# Substitutions in an antibody Fv against a DUF5666 protein

The target is a DUF5666 domain-containing protein from Alphaproteobacteria.

Target sequence: MSLFHHAPAACLLAIFFAAQPSLADRAAAHHTYVTKYNPDKIVSLKGTISSVDYRNPHIFFEITVTSRDGSTTTWRVETEAIAKAQAKDLSESKLQVGTAVVVTGWMSRTGEAEIGLKSISIGAKTYTIRNTAR

Starting Fv: VH: QVQLVQSGSELKKPGASVKVSCKASGYTFTDHNMHWVRQAPGQGLEWMGWINAKTGGPTYADDFKGRFVFSLDTSVSTAYLQISSLKAEDTAVYYCARINSSTGQLSYWGQGTLVTVSS VL: DIVMTQSPLSLPVTPGEPASISCKSSQSLYSFLSGKIRLAWYLQKPGQSPQLLIYWASKRASGVPDRFSGSGSGTDFTLKISRVEAEDVGVYYCKQSLDGIAFGQGTKLEIK

This is the structural model for those sequences.
């Protein structure tokens, strides 16, 4: 498996959504992607989709990544709302359990096996969902 | 309970082939990769590599690229190590082993299979 | 390739006394992605398959007595047995799992 990451700029910040916020608060929380993911730590992970939650407000899926030592890690991948993903041709039919993928995105600030999706490659096609962590 | 049960000892002549089996039970076979580890008599442990139990894709340590072939039969939850063109230096105990997901370490081991290669 | 070097290779001990085994890696075993030190210790008792003692440099595996402890960071690691018992006889291996897998040469612990 190939793992890539860039020089880090360490700033750990977590935001918790405890109660139903107003519409403006939900919009502000939606724009706080950088509070969860580190824009300076971009990686590419080769793996196989192991679960998919294709729902609003954000699509999530998991990939199983096997390291060179034969160990496996399940990574949770956050994407975008369904409408945004579909506008980039990332339909539900493309995100199926068992699909081999390369996920490129920003690592969690907390060190959890979580990634905010920038792009996903399936076969010869690459789908770019987000150009910046912002 | 996870168990790995290996085939019995083998006595072979140089130039022959051998196929060691490792039958797994107590878990979903295709969910976990299978490793092979060699131990020559009186020597230390040597990791040989692993095979992806879902795809059948092997990864070999550098010293084991060649005459060593990993394979699977998922219908009987069994992994295989085949060694061709046997040499005296292949005389060893061969272990299959599986990683425990909670530790990330090889924690489940077969009992080992002694392969003896002599004239 | 990450090389694992153990010392001593032979360790005779008197029952009830402490024992200490050193393991040095040719490079740091810290995993940036996982936040873990990818160092483990194994015991192979005579005639048996290896068994895991310590993982992540210092965490005891389930069922391992607390007389076994692991320590170290970077490239220098130590396994300690506070009071050696007869059943501790065997060969001890350190193992890195940061880049592939590699074992140390082994330390044979024997009762004097």
């Amino acid at each position: 498996m190939s793992l890539f990451h860039h020089a880090p700029a360490a700033c750990l910040l977590a935001i918790f959504f405890a109660a139903q916020p107003s519409l403006a608060d939900r919009a502000a929380a939606h724009h706080t992607y950088v509070t969860k993911y580190n824009p300076d730590k971009i990686v590419s992970l080769k793996g196989t989709i192991s679960s998919v939650d294709y729902r609003n407000p954000h699509i999530f899926f998991e990939i199983t990544v096997t390291s060179r030592d034969g160990s496996t890690t399940t990574w949770r991948v956050e994407t975008e709302a369904i409408a945004k993903a579909q506008a980039k041709d990332l339909s539900e039919s493309k995100l199926q359990v068992g699909t081999a993928v390369v996920v490129t995105g920003w690592m969690s600030r907390t060190g959890e096996a979580e990634i905010g999706l920038k792009s996903i490659s399936i076969g010869a096609k690459t789908y770019t969902i987000r150009n910046t962590a912002r | 309970q996870v168990q790995l049960v290996q085939s019995g000892s083998e006595l072979k002549k140089p130039g022959a082939s051998v196929k060691v089996s490792c039958k797994a039970s107590g878990y979903t076979f295709t969910d976990h990769n299978m490793h092979w580890v060699r131990q020559a008599p009186g020597q230390g442990l040597e990791w040989m590599g692993w095979i992806n139990a879902k795809t059948g894709g092997p990864t070999y340590a550098d010293d084991f690229k060649g005459r060593f072939v990993f394979s699977l039969d998922t219908s009987v939850s069994t992994a295989y190590l085949q060694i061709s063109s046997l040499k005296a230096e292949d005389t060893a105990v061969y272990y299959c082993a599986r990683i425990n997901s909670s530790t990330g370490q090889l924690s489940y081991w077969g009992q080992g299979t002694l392969v003896t290669v002599s004239s | 390739d990450i090389v694992m070097t153990q010392s001593p290779l032979s360790l005779p001990v008197t029952p009830g006394e402490p024992a200490s085994i050193s393991c040095k890696s040719s490079q740091s075993l810290y995993s940036f992605l996982s936040g873990k030190i990818r160092l483990a210790w194994y015991l192979q008792k005579p005639g048996q398959s290896p068994q895991l003692l310590i993982y992540w440099a210092s965490k005891r595996a389930s069922g391992v007595p607390d007389r076994f402890s692991g320590s170290g960071s970077g490239t220098d690691f130590t396994l300690k047995i506070s009071r050696v018992e007869a059943e501790d006889v065997g060969v001890y291996y350190c193992k890195q799992s940061l880049d592939g897998i590699a074992f140390g040469q082994g330390t044979k612990l024997e009762i004097k």

All structures and binding outcomes here come from computation, and none has been measured.

## 1. H:G104S

H:G104, in CDR-H3, has no stable contact with the target. (H: and L: mark the antibody's heavy and light chains, each numbered sequentially; target residues have no prefix.) With serine here, predicted binding is improved, and the variant becomes the working design. Serine makes no stable contact either, so any benefit is presumably indirect, perhaps a less flexible loop.

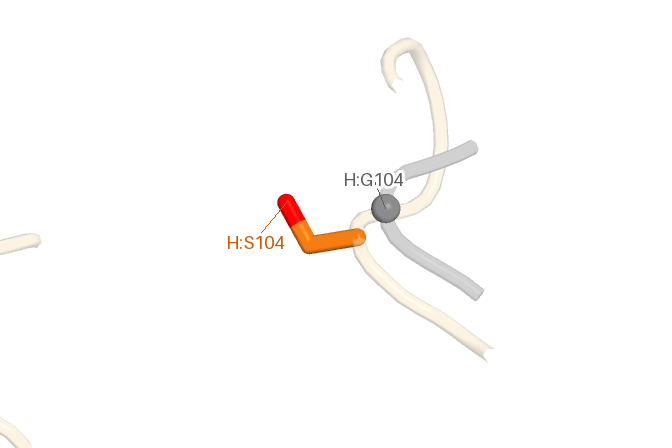
H:G104S with no target residue close enough to draw; close-ups show old side chains in gray, new ones in orange and target residues in blue. Each close-up shows one of several predicted models, with close polar atoms joined by dashes; the description keeps to bonds found in a majority of the models.

## 2. L:L33R

L:L33, in CDR-L1, rests against L45, W75 and M107. Arginine sharply reduces predicted binding, and the working design is kept. No reliable pose emerges, probably because this hydrophobic patch offers nothing to compensate a buried charge.

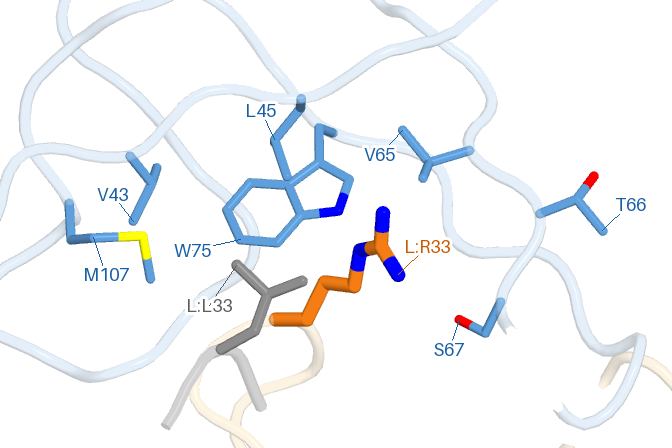
L:L33R with target V43, L45, V65, T66, S67, W75 and M107.

## 3. L:L33I/L:G100E

The same leucine changes along with L:G100, a CDR-L3 residue that only grazes R68 and D69. Predicted binding is improved, and both substitutions enter the working design. L:I33 packs against V65 and makes a backbone hydrogen bond to W75, while L:E100 lies along R68 and forms a salt bridge with it. Either could explain the gain.

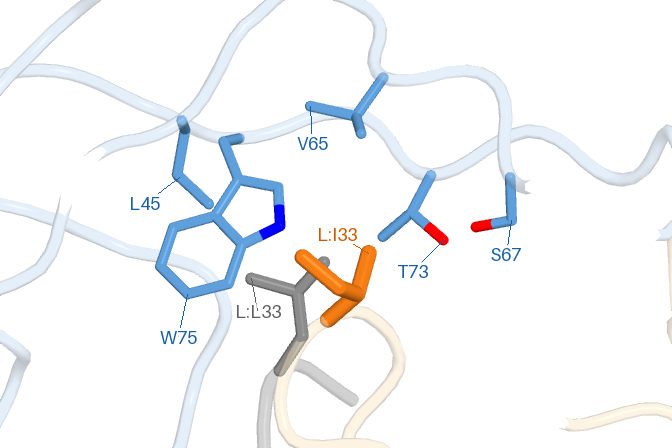
L:L33I near target L45, V65, S67, T73 and W75, with the old binder overlaid on the new pose.

## 4. H:N33V/L:D99E

H:N33, in CDR-H1, hydrogen-bonds to the G70 backbone, and L:D99, in CDR-L3, forms a salt bridge with R68. The pair is computed to be strongly unfavorable and is dropped. Valine touches G70 but cannot make the hydrogen bond, and glutamate loses hold of R68 despite keeping the charge. L:F32 also leaves V43, and L:I33 leaves V65. Both polar contacts may depend on precise geometry, though their effects are not separated.

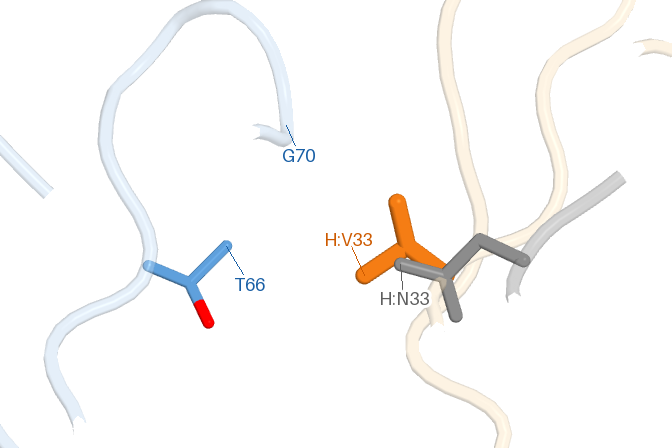
H:N33V with target T66 and G70.

## 5. H:L106K/L:E100Y

H:L106, in CDR-H3, makes no lasting target contact, whereas L:E100 packs and pairs with R68. Predicted binding is greatly reduced, so neither substitution is kept. Tyrosine retains the packing without the salt bridge, and lysine finds no partner. The pose moves: H:S102 gains a hydrogen bond to the T72 backbone and L:I33 meets W75, but packing on S71, V43 and V65 is lost. The missing salt bridge is a plausible cause, although lysine could also disturb its loop.

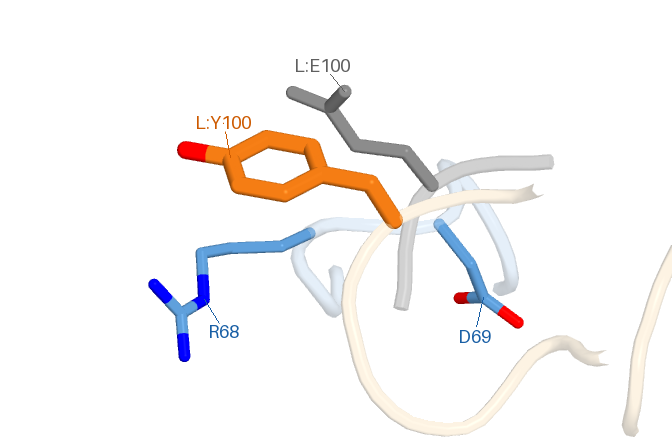
L:E100Y with target R68 and D69.

## 6. L:I33L/L:S97D

L:I33 touches V65 and hydrogen-bonds to W75 through the backbone; L:S97, in CDR-L3, sits against D69. The combination is computed to be highly unfavorable and is set aside. Its pose is too uncertain to assign contacts. Since earlier designs accommodate leucine, suspicion falls on the new aspartate, which could repel D69.

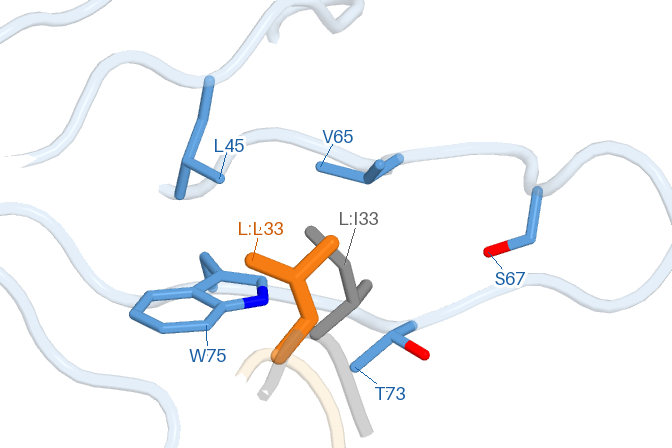
L:I33L near target L45, V65, S67, T73 and W75, with the variant overlaid on the earlier pose.

## 7. L:R38L/L:E100D

L:R38, in CDR-L1, forms a salt bridge with D69 and a hydrogen bond with S71, while L:E100 pairs with R68. Predicted binding is much reduced, and the working design stands. There is no dependable pose. Leucine can make neither of arginine's polar interactions, and aspartate may be too short to reach R68, so either could be responsible.

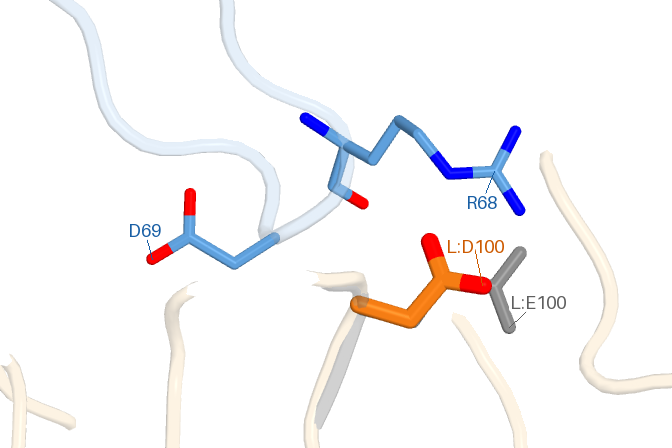
L:E100D near target R68 and D69, with the variant overlaid on the earlier pose.

## 8. H:S102F

H:S102, in CDR-H3, has no persistent target contact. Phenylalanine reduces predicted binding, and this variant is not adopted. The ring finds no partner, but CDR-L1 contacts change: L:F32 gains K41, and L:I33 packs on W75 while losing its V65 contact and backbone hydrogen bond. The cost appears to be indirect.

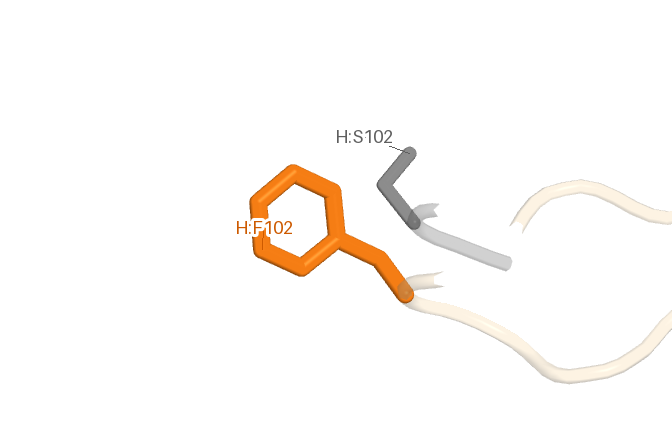
H:S102F with no target residue close enough to draw.

## 9. H:H35R/L:S97E

H:H35, in CDR-H1, brushes D69 and G70, and L:S97 lies against D69. Together the substitutions are computed to be very unfavorable, and both are discarded. No clear pose is found. Arginine may crowd the site, while glutamate again puts a negative charge beside D69.

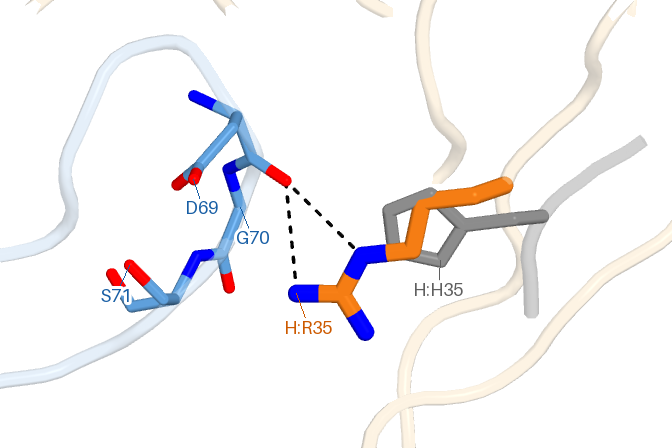
H:H35R with target D69, G70 and S71.

## 10. H:S102F/L:F32W

The substitution at noncontacting H:S102 returns with one at L:F32, a CDR-L1 residue touching V43 and M107. Predicted binding is improved, and the working design takes both. L:W32 spans V43, L45, W75 and M107, and L:I33 now packs against L45. H:F102 still has no stable contact and is unfavorable alone, so the gain most likely comes from the larger tryptophan ring covering more of the hydrophobic patch.

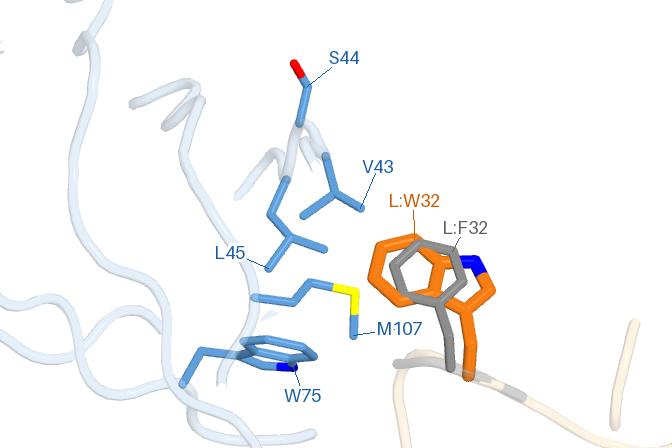
L:F32W with target V43, S44, L45, W75 and M107.

## 11. H:T103S/L:R38K

H:T103, in CDR-H3, makes no steady target contact; L:R38 engages D69 and S71. Predicted binding is sharply reduced, and the variant is dropped. Yet lysine keeps both the salt bridge and the hydrogen bond, and serine adds no contact, so the contacts do not explain the loss.

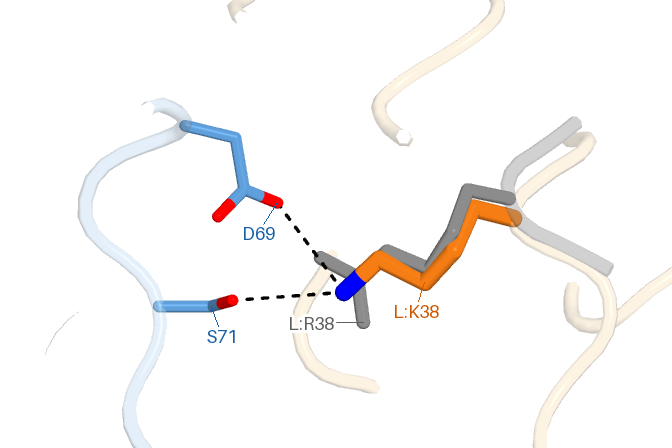
L:R38K with target D69 and S71.

## 12. L:I33A/L:D99S

L:I33 packs against L45 and makes its backbone hydrogen bond to W75, while L:D99 pairs with R68. This variant is computed to be strongly unfavorable and is not carried forward. Its placement on the target is uncertain. Alanine removes hydrophobic bulk and serine removes a charge, plausibly weakening separate parts of the interface at once.

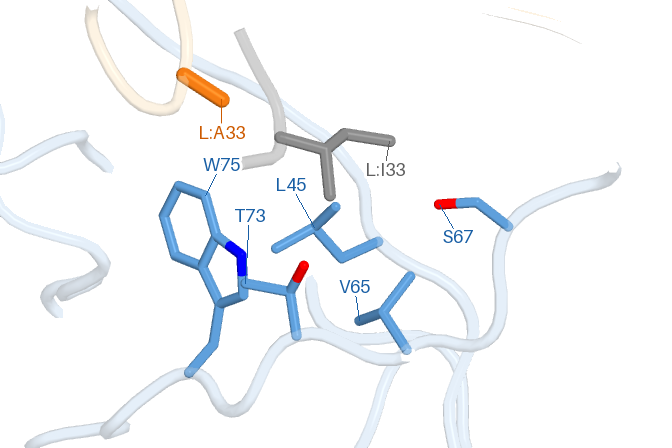
L:I33A near target L45, V65, S67, T73 and W75, with the variant overlaid on the earlier pose.

## 13. H:T103S/L:S31D

Neither H:T103 nor L:S31, in CDR-L1, holds a target contact. Predicted binding is essentially unchanged, and the working design stays. The new residues also make no stable contacts, which may be why even an added charge is tolerated.

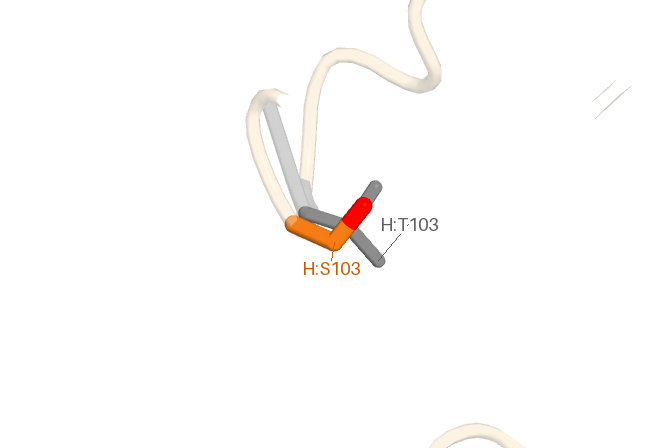
H:T103S with no target residue close enough to draw.

## 14. L:D99R/L:I101L

In CDR-L3, L:D99 pairs with R68 and L:I101 packs against D69. Predicted binding is greatly reduced, so both original residues remain. The model gives no reliable pose. Arginine facing R68 would turn attraction into repulsion, the likelier cause, though leucine's different branching may contribute.

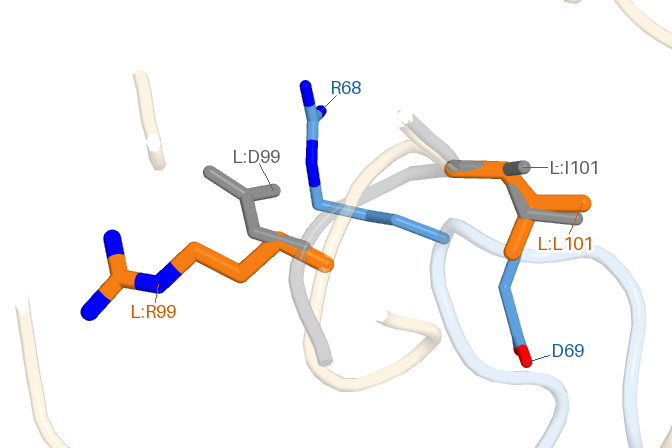
L:D99R/L:I101L near target R68 and D69, with the variant overlaid on the earlier pose.

## 15. H:T103S

The noncontacting H:T103 now changes alone. Predicted binding is about the same, and threonine is retained. Serine again has no stable contact. This points to L:R38K as the source of the loss in variant 11; arginine's broad guanidinium group may hold D69 and S71 in a way lysine cannot.

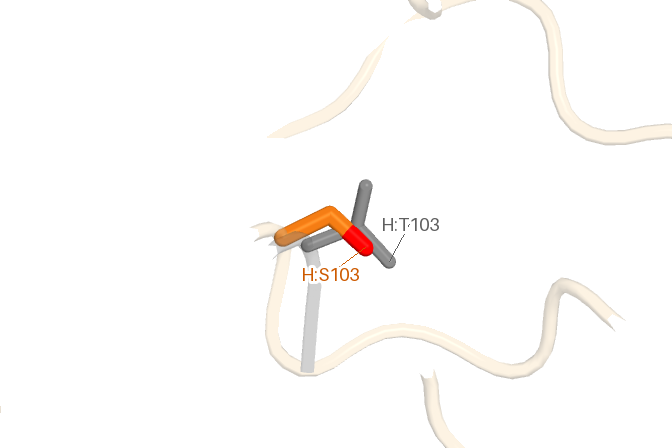
H:T103S alone, with no target residue close enough to draw.

## 16. H:W50Y/L:S97N

H:W50, in CDR-H2, lies against T66, D69 and G70 and hydrogen-bonds to the R68 backbone; L:S97 touches D69. The pair is computed to be highly unfavorable and is not adopted. Tyrosine keeps D69 and G70 but loses T66 and the hydrogen bond. Asparagine still touches D69 and adds a hydrogen bond to it. Losing tryptophan's contacts seems the likelier cause, but asparagine's extra bulk could also matter.

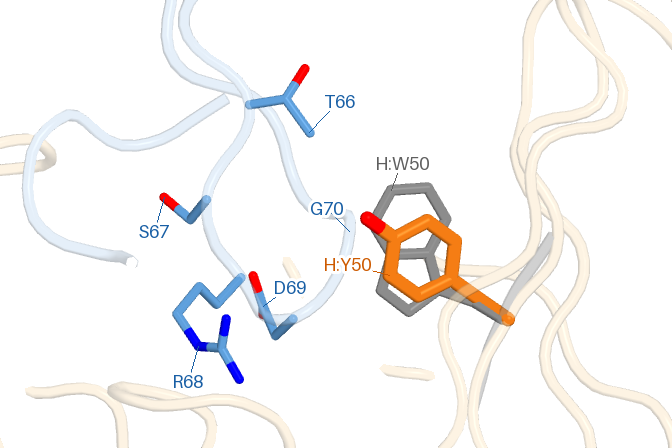
H:W50Y near target T66, S67, R68, D69 and G70, with the old binder overlaid on the new pose.

## What the predictions favor

The best design is variant 10, carrying H:S102F/H:G104S/L:F32W/L:L33I/L:G100E. Its predicted binding is greatly improved over the start, and its interface is modelled with confidence.

Final Fv: VH: QVQLVQSGSELKKPGASVKVSCKASGYTFTDHNMHWVRQAPGQGLEWMGWINAKTGGPTYADDFKGRFVFSLDTSVSTAYLQISSLKAEDTAVYYCARINSFTSQLSYWGQGTLVTVSS VL: DIVMTQSPLSLPVTPGEPASISCKSSQSLYSWISGKIRLAWYLQKPGQSPQLLIYWASKRASGVPDRFSGSGSGTDFTLKISRVEAEDVGVYYCKQSLDEIAFGQGTKLEIK

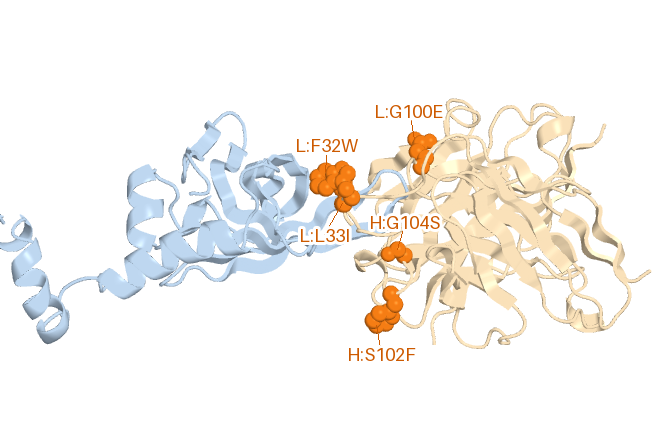
The final complex, with the target pale blue, the binder pale orange and side chains that differ from the start as orange spheres.

On the strand surface formed by V43, L45, W75 and M107, the predictions favor hydrophobic coverage: a large aromatic at L:32 and a branched aliphatic residue at L:33. Arginine at L:33 is strongly disfavored.

At the R68–D69 loop, they favor complementary charges with the right shape and reach: L:D99 and L:E100 for R68, and L:R38 for D69 and neighboring S71. Every variant altering these residues has much lower predicted binding, even when charge is conserved, although all carry a second substitution. With the same caveat, they favor a small neutral residue at L:97 and disfavor acids there, beside D69.

The heavy chain holds the same segment through hydrogen bonds from H:W50 and H:N33 to the target backbone, so the predictions favor keeping both. H:I99 on S71 and L:I101 on D69 supply further packing. Away from the contacts, they favor serine over glycine at H:104, tolerate serine at H:103, and give no evidence that H:F102 helps.